Designing a small helical binder for the ribonuclease VapC

The starting design is a minibinder that lays its second and third helices against VapC, a ribonuclease from Pseudomonadota. All structures and effects described here are computed predictions about the interface, not measurements.

The target sequence: MIAFDTNLLVRVLVNDHPEQVDVVRQLIASDSIFISRTVLLETEWVLRARYKKTRDQLSVFFTALLEIDNTVVEDAEAVSHALEWYAQGADFADALHLAACGKALMHTFDRDFCKAARNAGIAPEVRVWEL

The starting binder: NRRRRRARRLFRRLIRRLIRQNEDPREAFLIALPEFLDYLAAFEDSEDNSEESKEEVKALARLITEFLREFLRALRRRRRRRRRQ

Predicted complex (target, then binder):
Amino acid sequence: MIAFDTNLLVRVLVNDHPEQVDVVRQLIASDSIFISRTVLLETEWVLRARYKKTRDQLSVFFTALLEIDNTVVEDAEAVSHALEWYAQGADFADALHLAACGKALMHTFDRDFCKAARNAGIAPEVRVWEL
Amino acid sequence: NRRRRRARRLFRRLIRRLIRQNEDPREAFLIALPEFLDYLAAFEDSEDNSEESKEEVKALARLITEFLREFLRALRRRRRRRRRQ
């Protein structure tokens, strides 16, 4: 099993460096790939900010990564829930933080924290502090 | 419904072509994934910002995701058959 950093994961989607893309394809063909939540978080930001990928494109991309047989995503069940909330409009960092809580009740000062997903009934309740 | 059927036919044709051109079905899938996302981006660029248009883009994204899952399951079945032979 090997792990991908952000730049290798970016080359799965972005074909702007042929030699790097060839390395990534060879590694995926020959080994199992581990992807951490922090790499996912950075990858979302890089692809959105630098490569102008949309939320819908990134939702499809990350969901497809979870489906590939030889990829192992850290806490994949929680990440899958976070991706559902992200598709509803949640900030990706907020969605990952909320998905990681398990039984813990999330507290926030942000009334908009994963709001669309919470209103749709697919995300856990949170405690919003309005001051 | 008609848009989903049309998109599904297009994606199947693209995948079949890539499988014919590549020995490894996983590599065919990884080449196809950016193509599907480029299709979604082109559709999104051709739409306005109305709530109806946003819902249509999301519906297409869900369709692509469902197709990719079905395709990956089919590839697993083909790999098992080859391995036994």

On the binder's second helix, Phe29, Leu30, Leu33 and Leu37 cover a nonpolar surface that includes the target's Leu13, Ile28, Val60, Phe61 and Ile68. Its third helix runs from the target's Asp56 to Glu67 and Asp69, meeting the last two with arginines. Every substitution below is in the binder, and each design is made from and compared with the current lead, initially this one.

Can I order tyrosine in place of Leu37 without worrying about losing binding? No, binding likely drops. Leucine nestles against the target's Leu13, Gln57 and Val60, whereas the tyrosine design finds no reliable pose. The larger, hydroxyl-bearing ring probably fits this spot poorly.

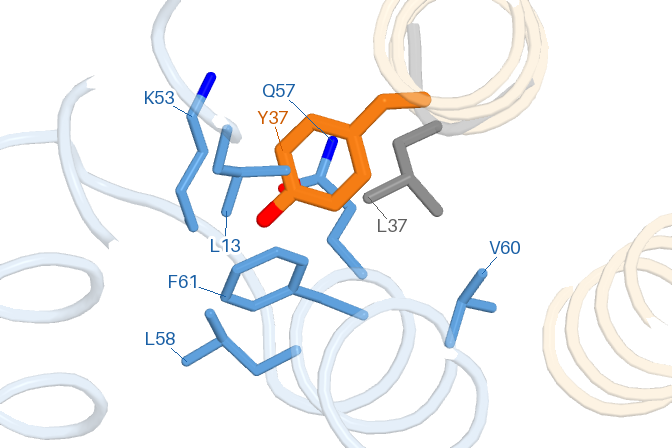
Tyrosine in place of Leu37 near target Leu13, Gln57 and Val60, with the old side chain gray, the new one orange and target residues blue. Throughout, dashed lines are the polar contacts of just the one model drawn; only those that persist from model to model count as bonds in the text.

What is the expected affinity change with proline in place of Arg26, methionine in place of Glu44 and serine in place of Ala61? A decrease, with uncertain docking. Arg26 hydrogen-bonds to the backbone of target Ala29, and Glu44 to target Thr54, while Ala61 contributes little. Neither proline nor methionine can reproduce those side-chain bonds, which may explain the loss.

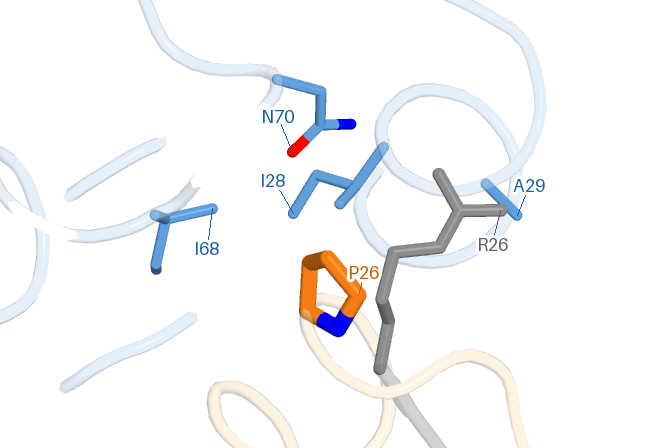
Proline in place of Arg26, near target Ile28, Ala29 and Asn70.

Is alanine in place of Leu30, with valine in place of Ile31, deleterious to binding? Yes, it is predicted to be, and no clear pose emerges. Leu30 rests on target Ile28, while Ile31 only grazes target Arg25. Shortening both plausibly leaves nonpolar surface uncovered.

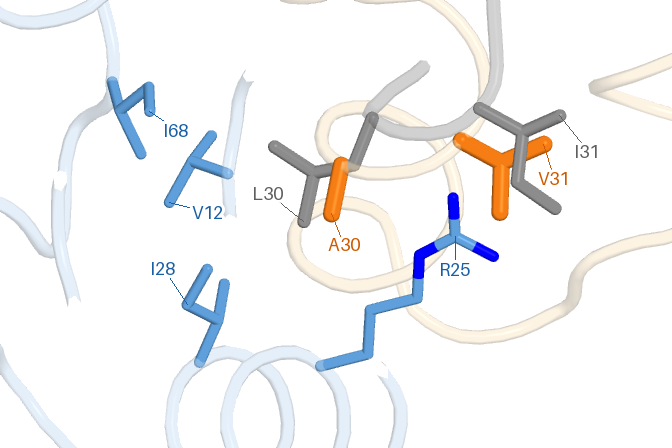
Alanine in place of Leu30 and valine in place of Ile31, near target Arg25 and Ile28.

Does threonine in place of Asp38, with histidine in place of Ala41, sacrifice binding strength? Yes, predicted strength falls. Both original residues merely brush target Gln57, and the new design cannot be placed reliably, so the contacts leave this unexplained.

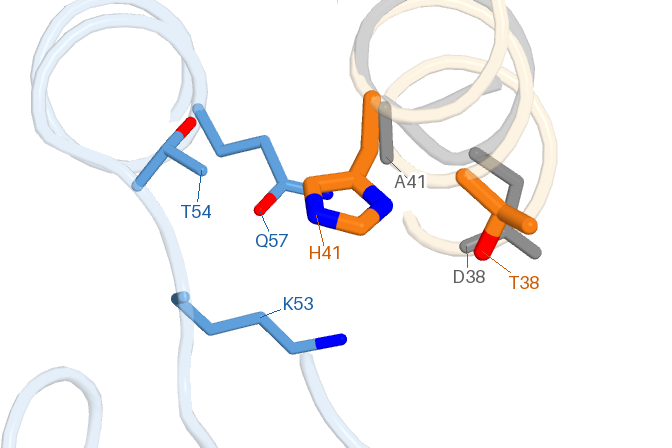
Threonine in place of Asp38 and histidine in place of Ala41, near target Lys53 and Gln57.

Can I order glutamine in place of Glu27 without risking binding? Yes, binding should hold steady. Glutamate has no lasting contact, while glutamine hydrogen-bonds to the backbone of target Arg25 and touches target Ala29. Glu44 loses some packing on target Thr54, perhaps offsetting this. The starting design remains the lead.

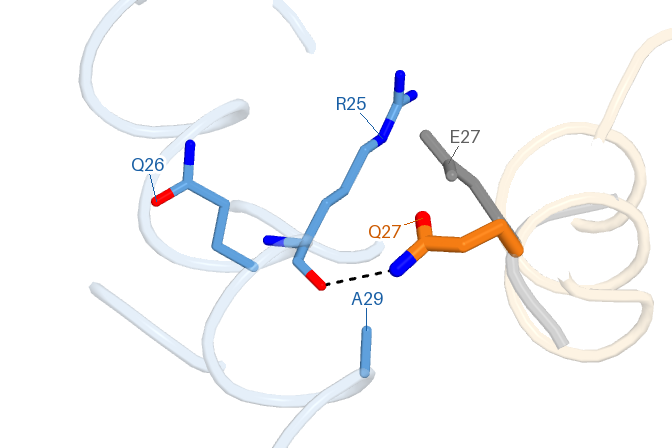
Glutamine in place of Glu27, near target Arg25 and Ala29.

What affinity change is expected with tyrosine in place of Leu40, leucine in place of Lys58, glutamine in place of Ala61 and lysine in place of Arg76? A decrease, without a dependable pose. Leu40 lies against target Asp56 and Gln57, and Arg76 bonds to the backbone of target Glu67. Positions 40 and 61 both grow near target Asp56, so crowding is one possibility.

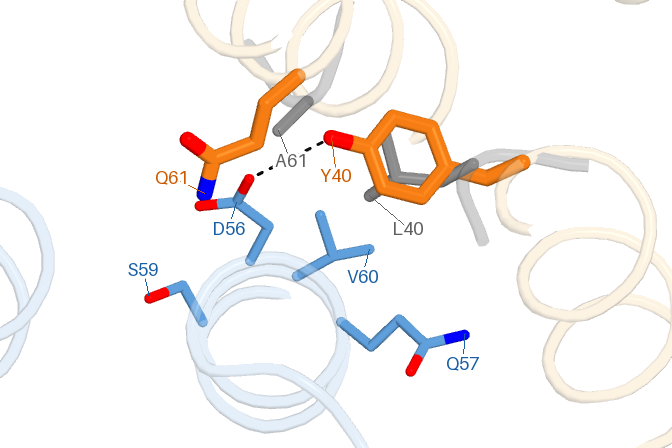
Tyrosine in place of Leu40 and glutamine in place of Ala61, near target Asp56, Gln57 and Val60.

Is isoleucine in place of Thr65 deleterious? No, it is predicted to be advantageous. Threonine touches target Thr63; isoleucine keeps that contact and reaches target Val60 too. Trading a hydroxyl for more hydrocarbon seems to suit this nonpolar neighbor. This design becomes the current lead.

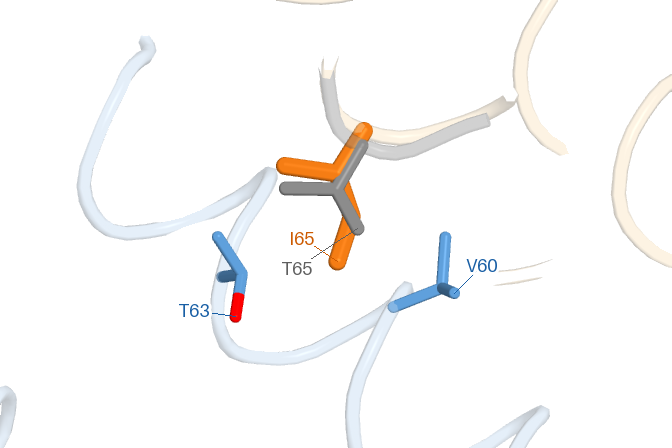
Isoleucine in place of Thr65, near target Val60 and Thr63.

Is strength sacrificed by tyrosine in place of Arg26, phenylalanine in place of Glu27, tryptophan in place of Ile31 and histidine in place of Arg69? Yes, modelled binding weakens and the pose becomes uncertain. Large rings replace residues touching target Arg25, Ala29 and Asn70, and histidine is a poor stand-in for Arg69's salt bridge to target Glu67. Either could be responsible.

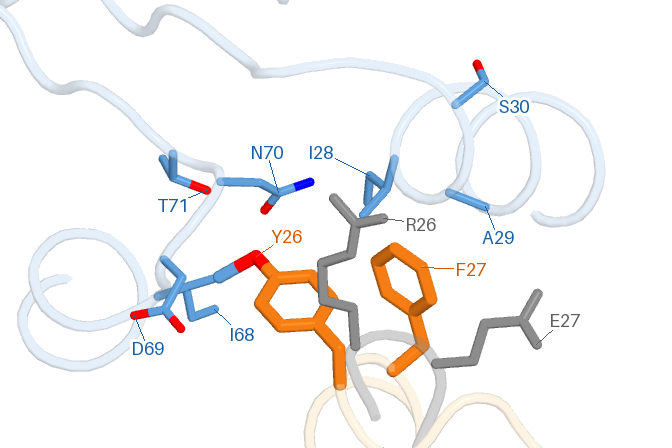
Tyrosine in place of Arg26 and phenylalanine in place of Glu27, near target Ile28, Ala29 and Asn70.

Can I order serine in place of Ile31 without losing binding? Yes, binding should stay about level. Isoleucine leans on target Arg25 and serine hardly reaches it, so that packing appears dispensable. Elsewhere, Pro34 gains contact with target Leu13 as Leu37 loses target Phe61. The lead is unchanged.

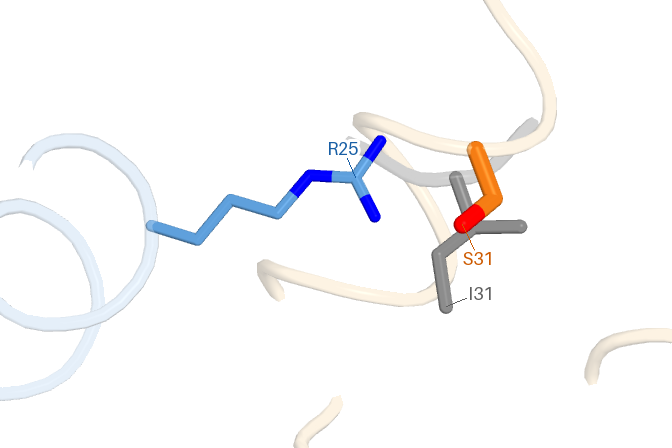
Serine in place of Ile31, beside target Arg25.

What should happen to affinity with serine in place of Leu40 and lysine in place of Arg69? A large predicted decrease, with no trustworthy pose. Serine is probably too small to cover target Asp56 and Gln57 as leucine does. Lysine keeps the charge facing target Glu67 but lacks arginine's broad bonding group, and may share the blame.

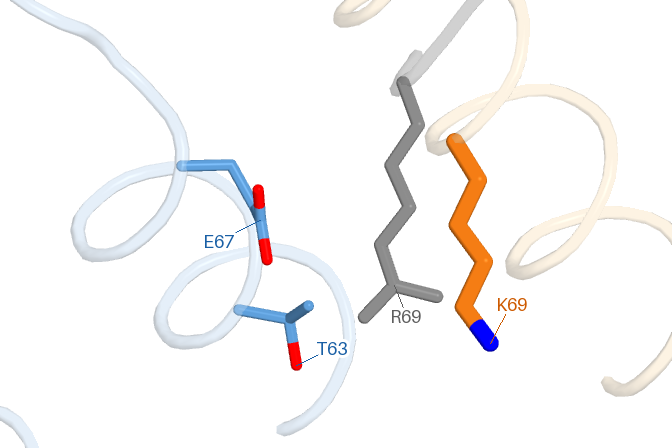
Lysine in place of Arg69, near target Thr63 and Glu67.

Are phenylalanine in place of Arg26, histidine in place of Leu37 and tyrosine in place of Lys58 together deleterious? Yes, severely so in the prediction, and docking is unresolved. Phenylalanine cannot make Arg26's hydrogen bond, and histidine brings a polar ring toward target Leu13, Val60 and Phe61. That echoes tyrosine at position 37, though here the cause is not isolated.

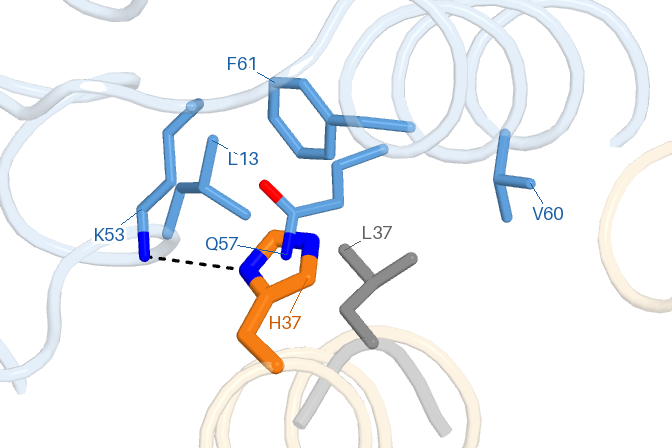
Histidine in place of Leu37, near target Leu13, Val60 and Phe61.

Does histidine in place of Lys58 sacrifice strength? Yes, computed strength drops, and no firm pose results. Lysine scarcely touches target Asp56 and Ala87, so direct contacts explain little, though its positive charge may help near the aspartate.

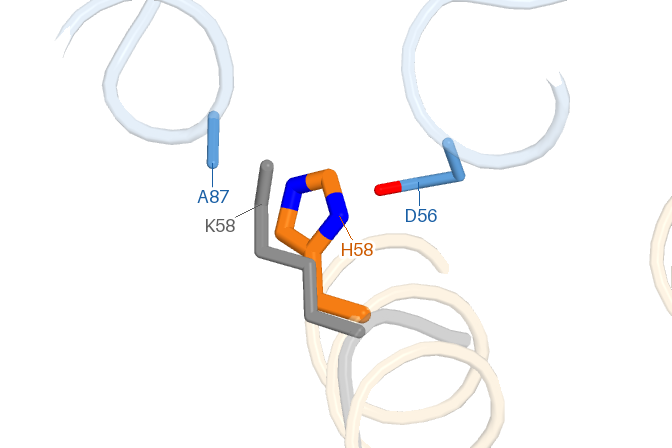
Histidine in place of Lys58, near target Asp56 and Ala87.

Can I safely order arginine in place of Leu40 with alanine in place of Leu68? No, binding likely drops sharply, and the placement is unreliable. Arginine might seem a good partner for target Asp56, but it displaces leucine's compact packing. Leu68 only skims target Val60 and Ala64, though it may support the binder's own fold.

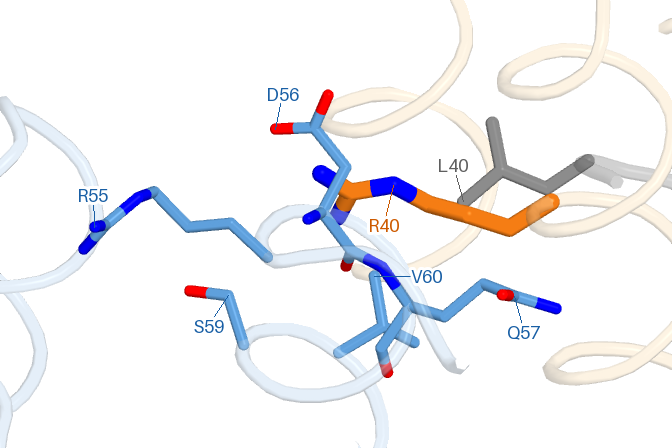
Arginine in place of Leu40, overlaid on the lead's pose near target Asp56 and Gln57.

What is the expected affinity change with valine in place of Phe29 and tyrosine in place of Glu44? A decrease, with no settled pose. Phe29 spans target Ala64 and Ile68, probably beyond valine's reach, and tyrosine is unlikely to copy Glu44's bond to target Thr54.

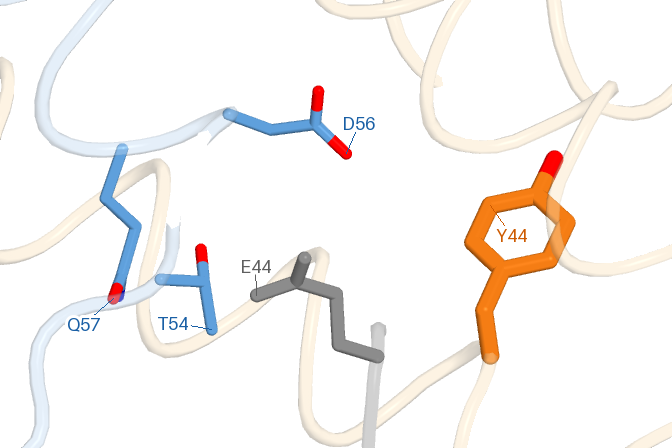
Tyrosine in place of Glu44, near target Thr54, Asp56 and Gln57.

Is it deleterious to combine glycine in place of Asp24, aspartate in place of Glu27, histidine in place of Lys58 and arginine in place of Leu72? No, the prediction is favorable. Leu72 simply rests on target Glu67, whereas arginine adds a salt bridge and a backbone hydrogen bond, a bond that Arg76 now gives up. His58 hydrogen-bonds to target Asp56, and positions 24 and 27 retreat from target Ala29. Since His58 fares worse alone, its companions evidently matter, with Arg72 a plausible contributor. All four substitutions enter the current lead.

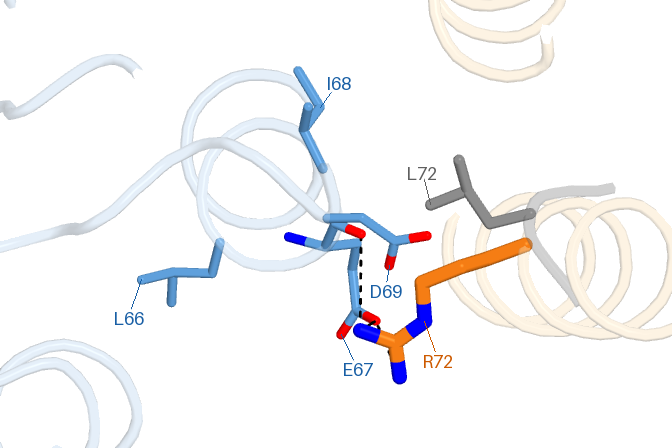
Arginine in place of Leu72, near target Glu67 and Asp69.

Do glutamate in place of Gln21, glutamine in place of Arg26 and isoleucine in place of Leu30 sacrifice strength? Yes, predicted strength declines. Arg26's bonds to the backbone of target Ile28, Ala29 and Asp31 disappear, as does Glu44's bond to target Gln57. Ile30 keeps target Ile28 and adds Ile68, and position 21 stays out of contact. The missing hydrogen bonds may be the cost here.

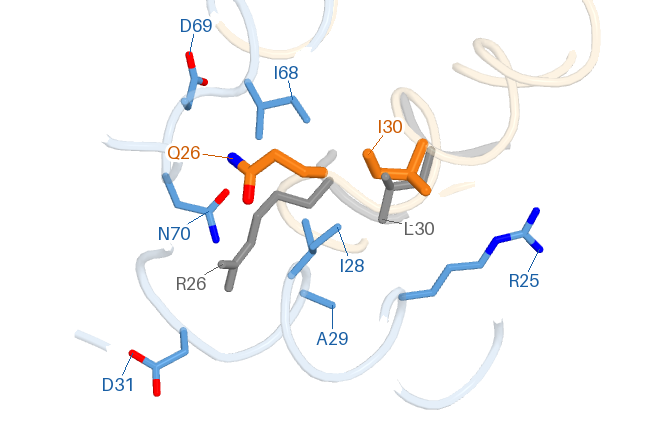
Glutamine in place of Arg26 and isoleucine in place of Leu30, near target Ile28, Ala29 and Ile68.

Can I order glutamine in place of Pro34 and alanine in place of Glu66 without worry? Yes, binding should improve greatly. Proline has no steady contact in the lead, while glutamine reaches target Asn15, although Leu33 slips off target Phe61. Position 66 makes no lasting contact either way. Removing a mid-helix proline and adding helix-friendly alanine may also steady the binder. The pair is carried forward.

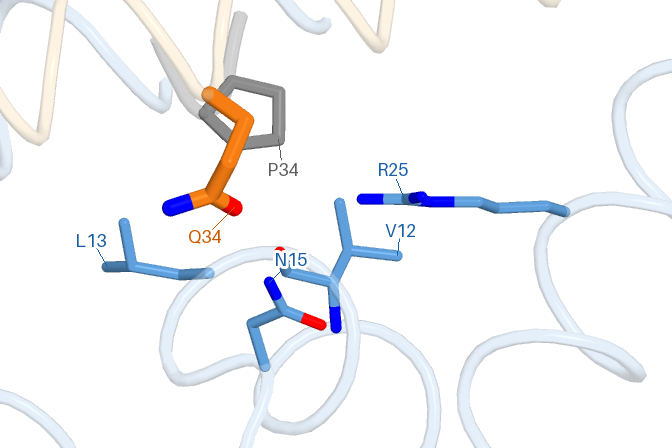
Glutamine in place of Pro34, near target Leu13 and Asn15.

What affinity change is expected with glutamine in place of Arg26, isoleucine in place of Leu37 and alanine in place of Glu44? A decrease. Ile37 keeps leucine's contacts and adds target Phe61, but Gln26 lacks arginine's backbone bonds, and Ala44 abandons target Thr54 and Gln57. Relieving Glu44's like-charge approach to target Asp56 apparently does not repay these losses.

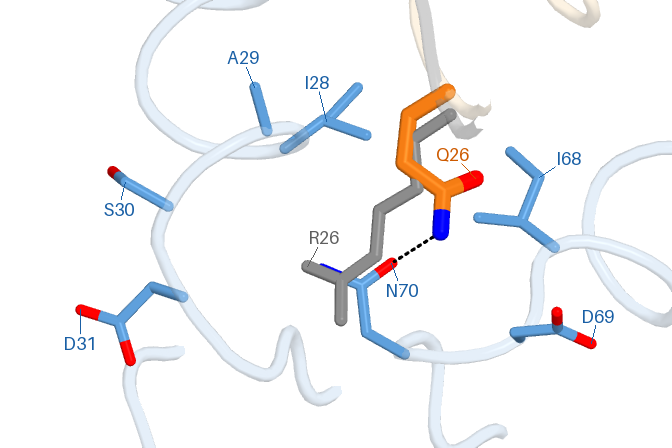
Glutamine in place of Arg26, near target Ile28, Asp31 and Asn70.

Is glutamine in place of Arg26, with serines in place of Ile31 and Val57, deleterious? No, it is predicted to be advantageous. Gln26 again forgoes the backbone bonds but rests on target Ile28 and Ala29. Ser31 hydrogen-bonds to target Arg25, which also gains a salt bridge from Asp27, and Ser57 bonds to target Asp56 where valine only touched it. Leu33 regains target Phe61. These gains seem to outweigh the loss, so Arg26 is replaceable in this setting, and the design takes the lead.

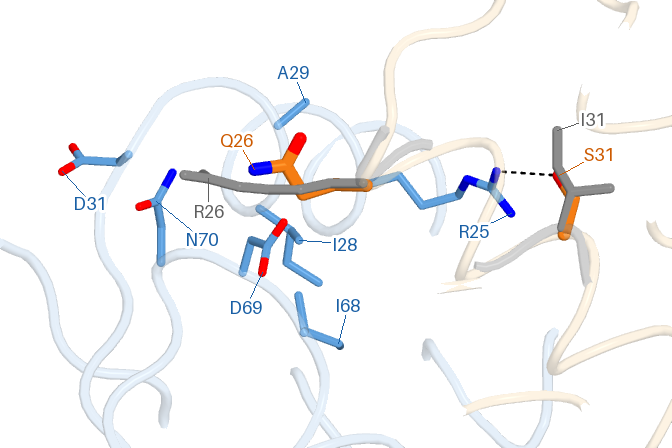
Glutamine in place of Arg26 and serine in place of Ile31, near target Arg25, Ile28 and Ala29.

That design is the best overall, with a confidently modelled interface and far better predicted binding than the start. It carries Gly24, Gln26, Asp27, Ser31, Gln34, Ser57, His58, Ile65, Ala66 and Arg72.

Its sequence: NRRRRRARRLFRRLIRRLIRQNEGPQDAFLSALQEFLDYLAAFEDSEDNSEESKEESHALARLIIAFLREFRRALRRRRRRRRRQ

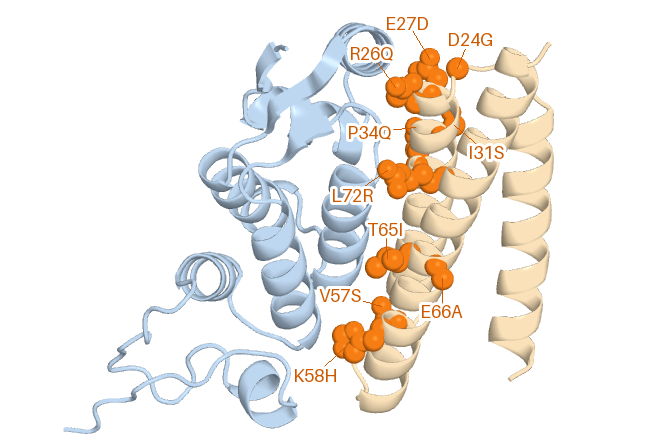
The whole final complex, with the target pale blue, the binder pale orange and side chains that differ from the start as orange spheres.

The predictions favor a nonpolar center: binder Phe29, Leu30, Leu33, Leu37 and Ile65 over the target's Leu13, Ile28, Val60, Phe61, Ala64 and Ile68, with binder Leu40 against target Asp56 and Gln57. Around it they favor matched polar partners: arginines at 69 and 72 for target Glu67, Glu44 for target Thr54 and Gln57, Ser57 and His58 for target Asp56, Asp27 and Ser31 for target Arg25, and glutamine rather than proline at 34 for target Asn15. They disfavor rings at 37, smaller side chains at 29 and 30, replacing Leu40, Glu44 or Arg69, and introducing His58 alone. Most of these preferences come from combined substitutions; the most direct evidence supports isoleucine at 65 and leucine over tyrosine at 37.